The binder covers a mixed patch on its target, a HIT family protein from Candidatus Saccharibacteria bacterium. Greasy side chains from a helix near the target's N-terminus form the centre of the patch, and nearby loops surround them with acidic groups, prolines and histidines. The structures and the binding outcomes described here are all computed; none of them was measured in an experiment.

Target sequence: MNEETIFTKIINGDIPSHKIYEDEKTYAFLDIHPLTPGHTLVVSKNPVPYIWDLPAEEYQALMATAQKLGGHLKAALHTPYVSLQVVGVDVPHTHVHLIPFSSADELRREPSSDEPNHEALATMAQKLAL

Starting binder, a minibinder of 82 residues: MSKKELLFAVAIYRSAFYQFAYIIKEKFGDKLKELYEKVQEQKEKLKEVYKNNPSEEELEEVLKEADELLEETKKEIKEAQQ

The two are predicted to dock like this:
Amino acid sequence: MNEETIFTKIINGDIPSHKIYEDEKTYAFLDIHPLTPGHTLVVSKNPVPYIWDLPAEEYQALMATAQKLGGHLKAALHTPYVSLQVVGVDVPHTHVHLIPFSSADELRREPSSDEPNHEALATMAQKLAL
Amino acid sequence: MSKKELLFAVAIYRSAFYQFAYIIKEKFGDKLKELYEKVQEQKEKLKEVYKNNPSEEELEEVLKEADELLEETKKEIKEAQQ
């Protein structure tokens, strides 16, 4: 059994999030310090730290959700691209970044450390929620 | 947990308490005033922890406090909604 993380608390509703999608194996919510509008985290409900250690069914569910949401973000936000990234250094819990973008420079900037704009995030989540 | 992981958790808890402060004020007003004050204090503590180049031990301590208040906040909000 893998240890619970801060993302487990988000999945369980213990920490509020701006959720846009959930199913049996996956949970997706807006990053509170988005690189671009609509920056989304897709999280496996199994708190395995390293994506390549996920059991096959959970990996497949994660990537199916990522594929669905990537197309959805592109259509809903009218951006020319959506980046899919696995980094994994901040939380030892498998998650995928989906980042709508128009230029590569947007992907290379530092996220803001300012207080999240929760009103804007809530509006975005309402627009994107499935 | 690495120091990077601890700092990320601080950011998440700080955001959570910002949201709880808003929820408490909007939905409960003065009914949960004492909790509101605790949440605001914890939020400020999490904000200020960055200023002193914190050790991992300092981060772990503030995160433990945050986790305890999170549990208290969940309980009190749930009870106030019934």

On the target, I6, F7, K9 and I10 lie in the helix, and D14, I15, P16, S17 and H18 in the loop after it. I32 and H33, the stretch V89 to P92, and S113, E115 and P116 add further loop surface, while H118 begins another helical part. In the starting model, most of the binder's contacts came from its helix 1. F8 packed against F7, D90 and V91, I12 against I6, I15 and I32, and Y13 against I6 and I15. Helix 3 added L70 against I15, a D67 salt bridge to K9 and a K74 salt bridge to D14. This design was the first template, meaning the best design so far, on which each variant was built.

## Variant 1: F20L

F20, in helix 1 of the binder, packed against P16 of the target. The edit replaced its aromatic ring with a smaller, branched aliphatic side chain. Predicted affinity was essentially unchanged, and the template was kept. L20 still packed against P16, which suggests that this proline needs a greasy partner but not specifically an aromatic one.

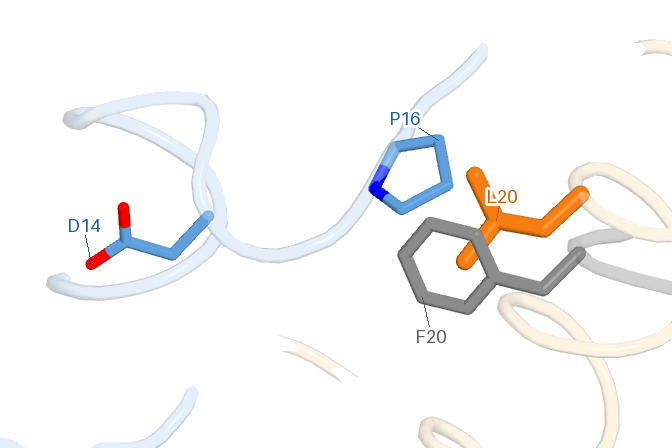
Close-up of F20L, with the old side chain in gray, the new one in orange and target residues D14 and P16 in blue. The close-ups each come from a single predicted structure, whose polar contacts are dashed; only those that persist from model to model count as bonds in the text.

## Variant 2: R14E

R14 in helix 1 formed a salt bridge with the target's E115. The edit reversed its charge, placing an acid near an acid. Even so, the variant was predicted to bind about as tightly as the template, which stayed in place. E14 made no lasting contact with the target, while the neighbouring A16 gained packing against P16. The original salt bridge probably contributed little, perhaps because charged groups at an exposed edge are already well served by water.

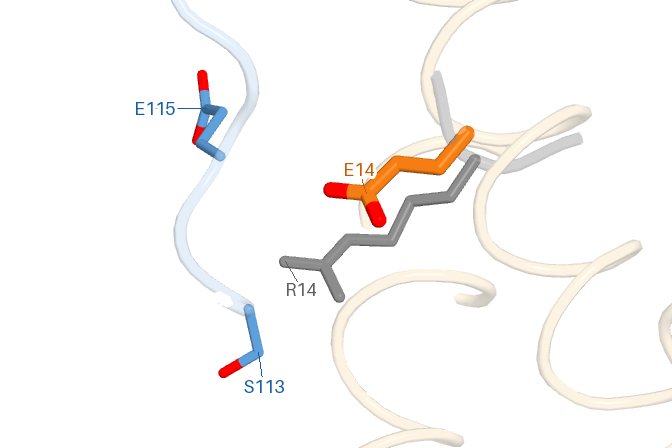
Close-up of R14E, with target residues S113 and E115.

## Variant 3: L70M

L70, in helix 3, packed against I15 of the target. Methionine is also hydrophobic, but it is longer, unbranched and more flexible. The variant was expected to be a weaker binder, so the template did not change. The model gave no reliable placement for M70, and its contacts cannot be read. A likely reason is that the flexible chain fills the space beside I15 less well than leucine does.

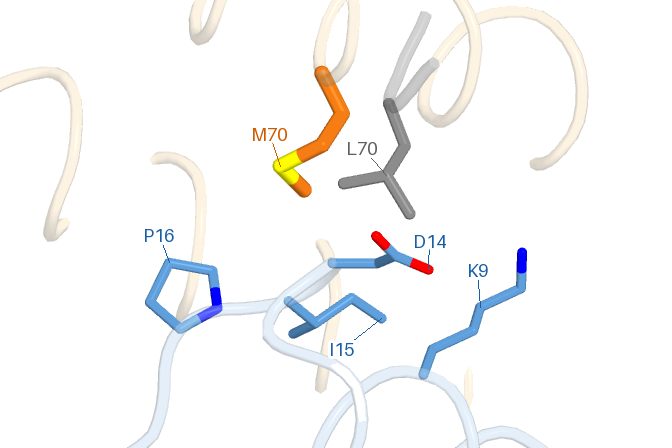
Close-up of L70M, with target residues K9, D14, I15 and P16.

## Variant 4: A11Q

A11 in helix 1 came only marginally close to the target's I32 and H33. The edit put a longer, polar side chain there. Predicted binding was neither clearly stronger nor clearly weaker, and the template was retained. Q11 packed against H33, and its side chain hydrogen-bonded to the backbone of S113; Y50 of the binder also came to pack against S113. Extra contacts therefore brought no predicted gain, possibly because polar groups must give up water to form them.

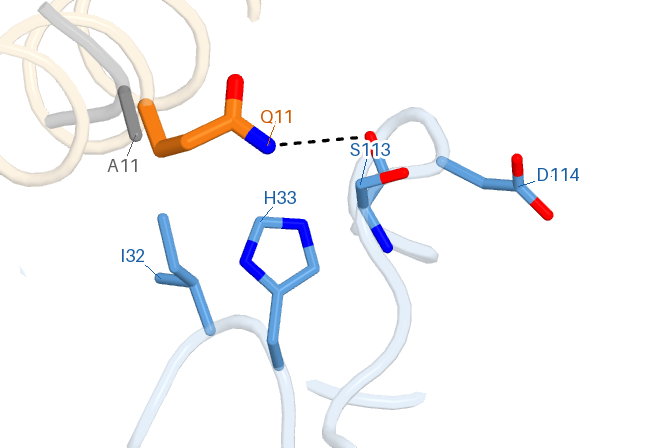
Close-up of A11Q, with target residues I32, H33, S113 and D114.

## Variant 5: E5D + Q19D + K74I

This variant carried three edits. E5 packed against the target's P92, Q19 against P16 and H118, and K74 both packed against D14 and formed a salt bridge with it. E5D shortened an acid, Q19D turned a neutral side chain into an acid, and K74I removed a positive charge. Predicted binding was much weaker, and the template stood. None of the new side chains was placed with confidence. Losing the positive charge opposite D14 may have contributed, but the combination does not show which edit did the harm.

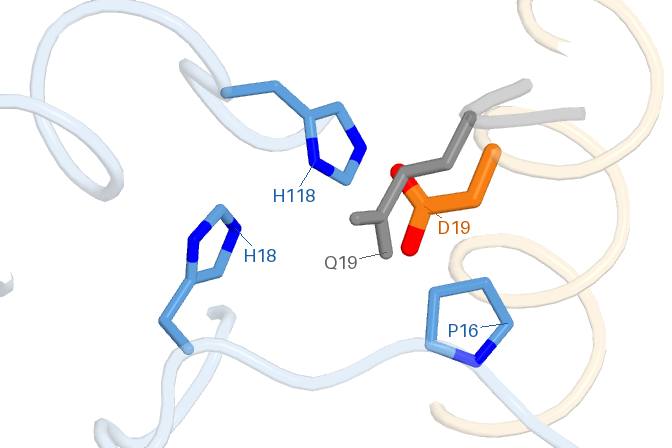
Close-up of Q19D, with target residues P16, H18 and H118.

## Variant 6: E5F + A11L + D67R

Here E5, which packed against P92, became phenylalanine. A11, marginally close to I32 and H33, became leucine, and D67, which formed a salt bridge with K9 of the target, became arginine. The variant was predicted to bind more weakly than the template, which was carried on. The model offered no dependable position for any of the three new residues. D67R would set a positive charge near the positive K9, a plausible source of repulsion, though the effects of the three edits cannot be separated.

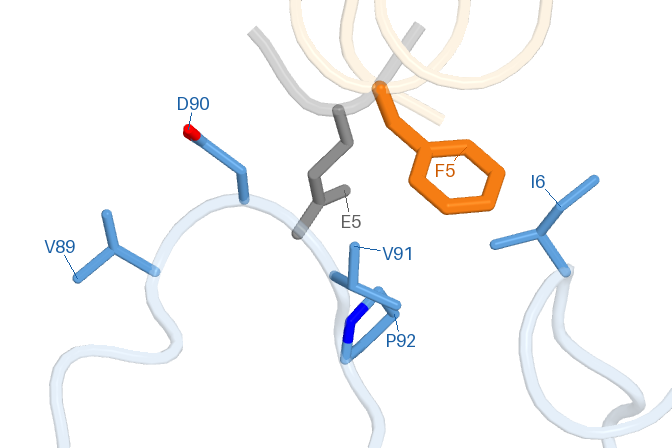
Close-up of E5F, with target residues I6, V89, D90, V91 and P92.

## Variant 7: K74R

K74 in helix 3 packed against the target's D14 and formed a salt bridge with it. Arginine keeps the positive charge on a different end group. Predicted affinity held level, and the template remained as it was. R74 reproduced both the packing and the salt bridge, so the likely requirement here is a long, positively charged side chain, with lysine and arginine equally acceptable.

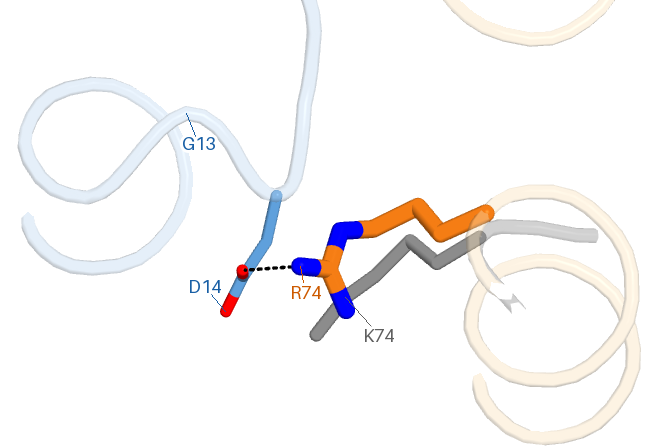
Close-up of K74R, with target residues G13 and D14.

## Variant 8: R14N + A16G + F20L

Three helix 1 positions changed together. R14 formed its salt bridge with E115, A16 packed against I15, and F20 packed against P16. The edits brought in a small neutral amide, the smallest residue, and the leucine already seen at position 20. Predicted binding was far stronger, and this variant became the new template.

N14 sat only at the fringe of E115 and P116, and G16 only at the fringe of I15 and P16, while L20 kept its packing against P16. Elsewhere, I12 gained I10, and Q19 gained S17 and H18 but gave up H118; E5 no longer packed against P92. Less bulk at positions 16 and 20 may have let the helix settle differently against the loop. F20L alone had made no difference on the earlier template, and A16G was never modelled alone, so the gain belongs to the combination.

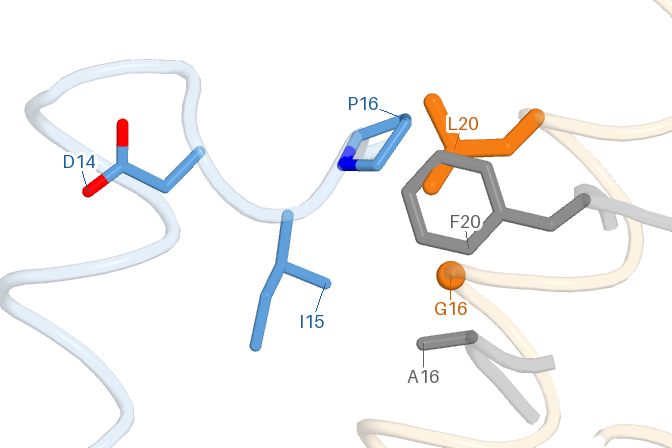
Close-up of F20L and A16G, with target residues D14, I15 and P16.

## Variant 9: F8S + Y13N + L70I

In the new template, F8 packed against I6, F7, D90 and V91, Y13 against I6, K9 and I15, and L70 against D14 and I15. The edits replaced two aromatic residues with small polar ones and leucine with isoleucine. The variant was expected to be a much weaker binder, and the template was unchanged. No trustworthy placement emerged for the new side chains. Loss of hydrophobic and aromatic surface against the target's greasy helix is a reasonable explanation, although the share of each edit is unknown.

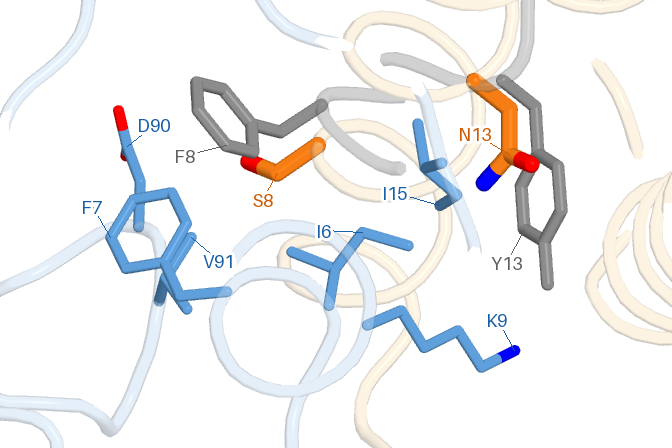
Close-up of F8S and Y13N, with target residues I6, F7, K9, I15, D90 and V91.

## Variant 10: E5D

E5 now lay at the margin of V89, D90 and P92 on the target. The edit kept its negative charge but shortened the side chain. Predicted affinity was lower, and the template was kept. D5 remained at the margin, near V89, D90 and V91, and F8 lost its packing against D90. The shorter acid still places a negative charge near the negative D90, with less reach for other contacts.

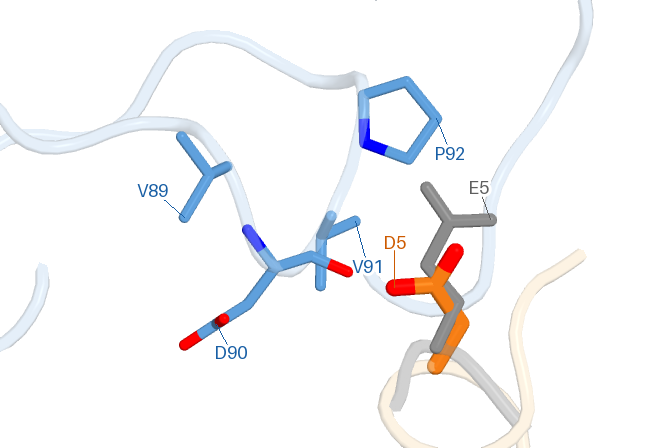
Close-up of E5D, with target residues V89, D90, V91 and P92.

## Variant 11: N14Q

N14 brushed against E115 and P116 of the target. Glutamine has the same amide group on a longer side chain. The variant was predicted to bind about as well as the template, which went forward unaltered. Q14 made the same slight contacts, while F8 lost its packing against I6. With so little contact before or after, the side chain at this position probably matters little.

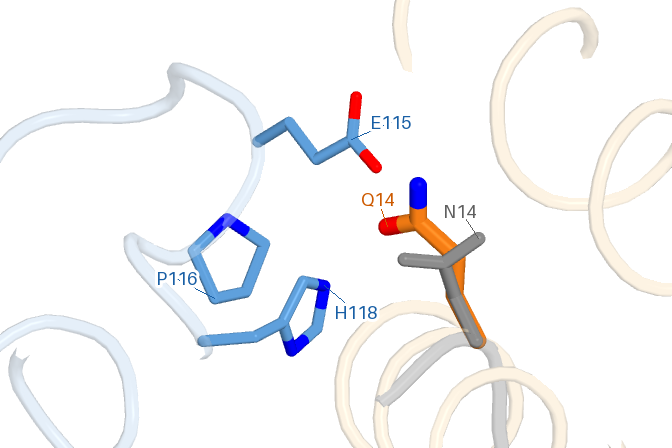
Close-up of N14Q, with target residues E115, P116 and H118.

## Variant 12: L70I

L70 packed against D14 and I15. This edit, earlier seen only in a combination, kept the side chain's size and greasiness but moved its branch closer to the backbone. Predicted binding was weaker, and the template held. I70 still packed against D14 and I15, and I23 gained packing against P16. However, the K4 salt bridge with D90 disappeared, as did the packing of F8 against I6 and of I12 against I15. The different shape may fit less well here, shifting contacts elsewhere.

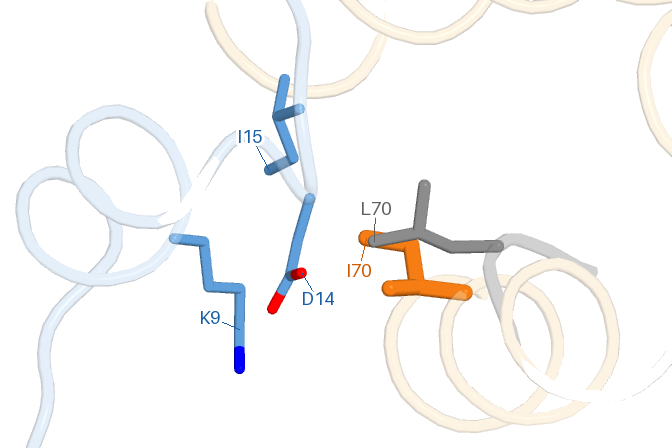
Close-up of L70I, with target residues K9, D14 and I15.

## Variant 13: Y13W

Y13 packed against I6, K9 and I15 at the centre of the interface. Tryptophan is also aromatic, but it is larger and lacks tyrosine's hydroxyl group. The variant was predicted to bind far more weakly, leaving the template in place. W13 packed against the same three target residues, and the only listed loss was the K4 salt bridge with D90. These contacts do not account for so large a drop; the extra bulk may be poorly tolerated, but that remains a guess.

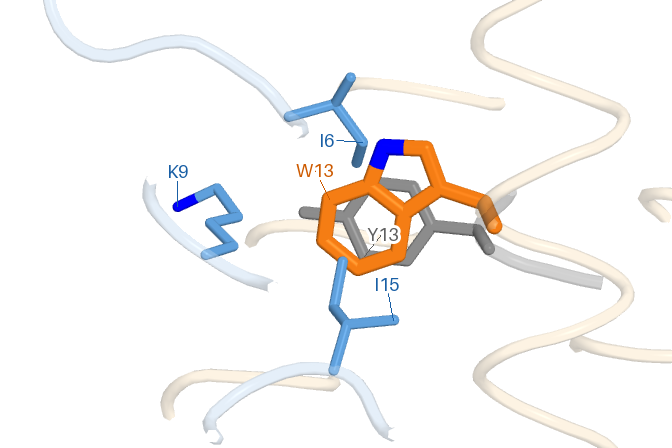
Close-up of Y13W, with target residues I6, K9 and I15.

## Variant 14: E5L + L70Y + K74E

E5 lay at the margin of V89, D90 and P92, L70 packed against D14 and I15, and K74 packed against D14 and formed a salt bridge with it. The edits made position 5 greasy, put an aromatic ring at position 70 and reversed the charge at position 74. Predicted affinity was much lower, and the template was not replaced. None of the three new residues had a dependable pose. K74E would face D14 with a like charge, which probably hurt, but the edits were not separated.

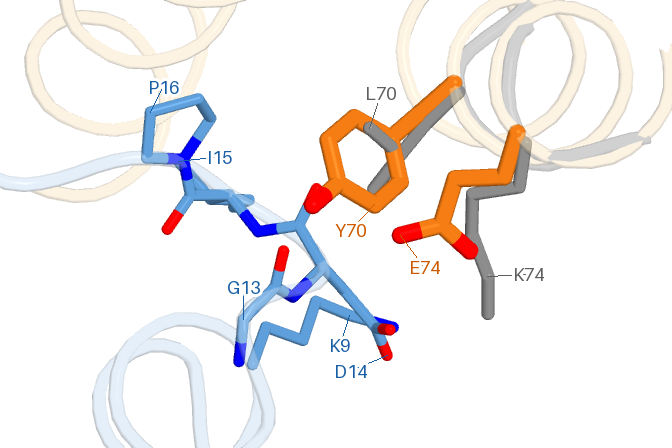
Close-up of L70Y and K74E, with the variant laid onto the earlier design's pose and target residues K9, G13, D14, I15 and P16.

## Variant 15: E5Q

E5 was again the residue edited, from its marginal position near V89, D90 and P92. Glutamine has nearly the same size and shape but no charge. The variant was predicted to bind more tightly, and it became the template. The side chain of Q5 hydrogen-bonded to the backbone of V89 and packed against D90. F8 lost its packing against I6, and K47 its salt bridge with E115. Removing a negative charge from beside D90 is the likeliest benefit.

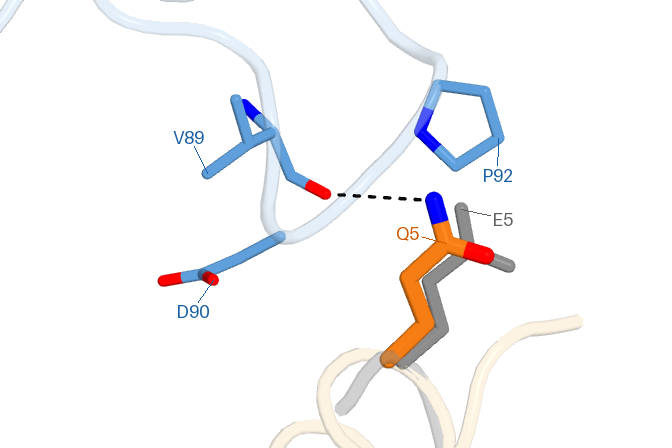
Close-up of E5Q, with target residues V89, D90 and P92.

## Variant 16: Y18R

Y18 in helix 1 packed against H118 of the target. The edit exchanged an aromatic ring for a long, positively charged side chain. The variant was expected to be a weaker binder, and the template stayed. R18 still packed against H118, so the listed contact was not lost. Arginine may simply be a poorer partner for the histidine than tyrosine's aromatic ring.

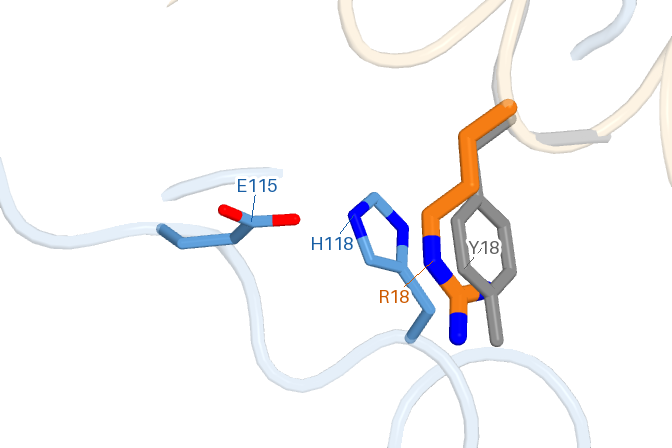
Close-up of Y18R, with target residues E115 and H118.

## Variant 17: Y22L

Y22, also in helix 1, made no lasting contact with the target. The edit replaced its ring and hydroxyl group with a smaller aliphatic side chain. Predicted binding was stronger, and the variant became the template. L22 did not touch the target either, so the interface contacts do not explain the gain. An effect within the binder itself is possible, but the model does not show one.

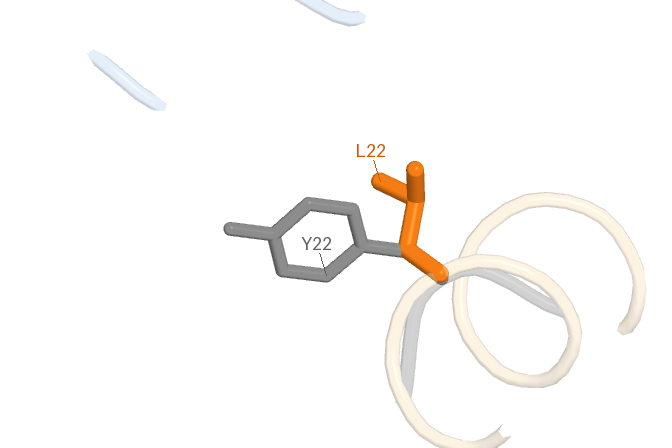
Close-up of Y22L, where no target residue is close enough to be drawn.

## The final design

The last template was the best design overall, and its predicted binding was far stronger than that of the starting binder. It carried E5Q, R14N, A16G, F20L and Y22L.

Final binder: MSKKQLLFAVAIYNSGFYQLALIIKEKFGDKLKELYEKVQEQKEKLKEVYKNNPSEEELEEVLKEADELLEETKKEIKEAQQ

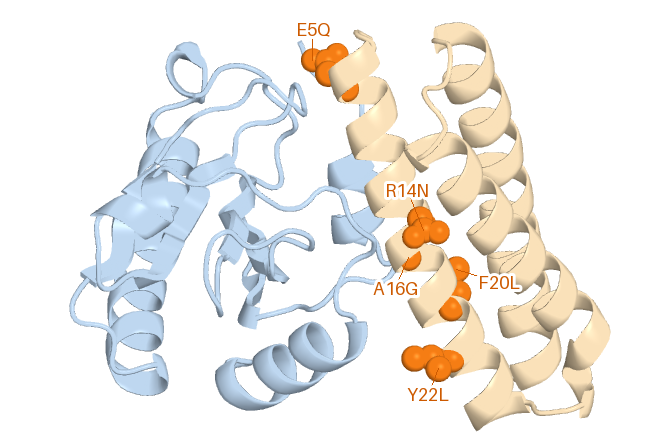
The whole final complex, with the target in pale blue, the binder in pale orange and the side chains that differ from the start as orange spheres.

## What this target wants from a binder

The predictions favor a greasy and aromatic core on helix 1. F8 faces F7, D90 and V91, I12 faces I6, I10, I15 and I32, and Y13 faces I6, K9 and I15. Tyrosine should be kept at position 13, since even tryptophan was predicted to be much worse. Polar replacements at positions 8 and 13 appeared only together, in a variant that failed badly, so their separate costs are unknown. I12 was never edited.

Next to I15, position 70 favors leucine: methionine and isoleucine were each predicted to be weaker. Position 20 needs only a greasy side chain against P16, and leucine served as well as phenylalanine when changed alone. Position 18 favors an aromatic residue beside H118.

Charge matters most near the target's acids. Position 74 wants a long, positive side chain for D14, and lysine and arginine were equivalent. Beside D90, position 5 favors a neutral, polar glutamine over either acid. D67 pairs with K9 and is best left acidic, though its reversal was modelled only alongside other edits. Position 14 tolerates much, and added polar contact at position 11 brought no predicted gain. The small residue at position 16 came with the largest improvement, but its own contribution remains unresolved.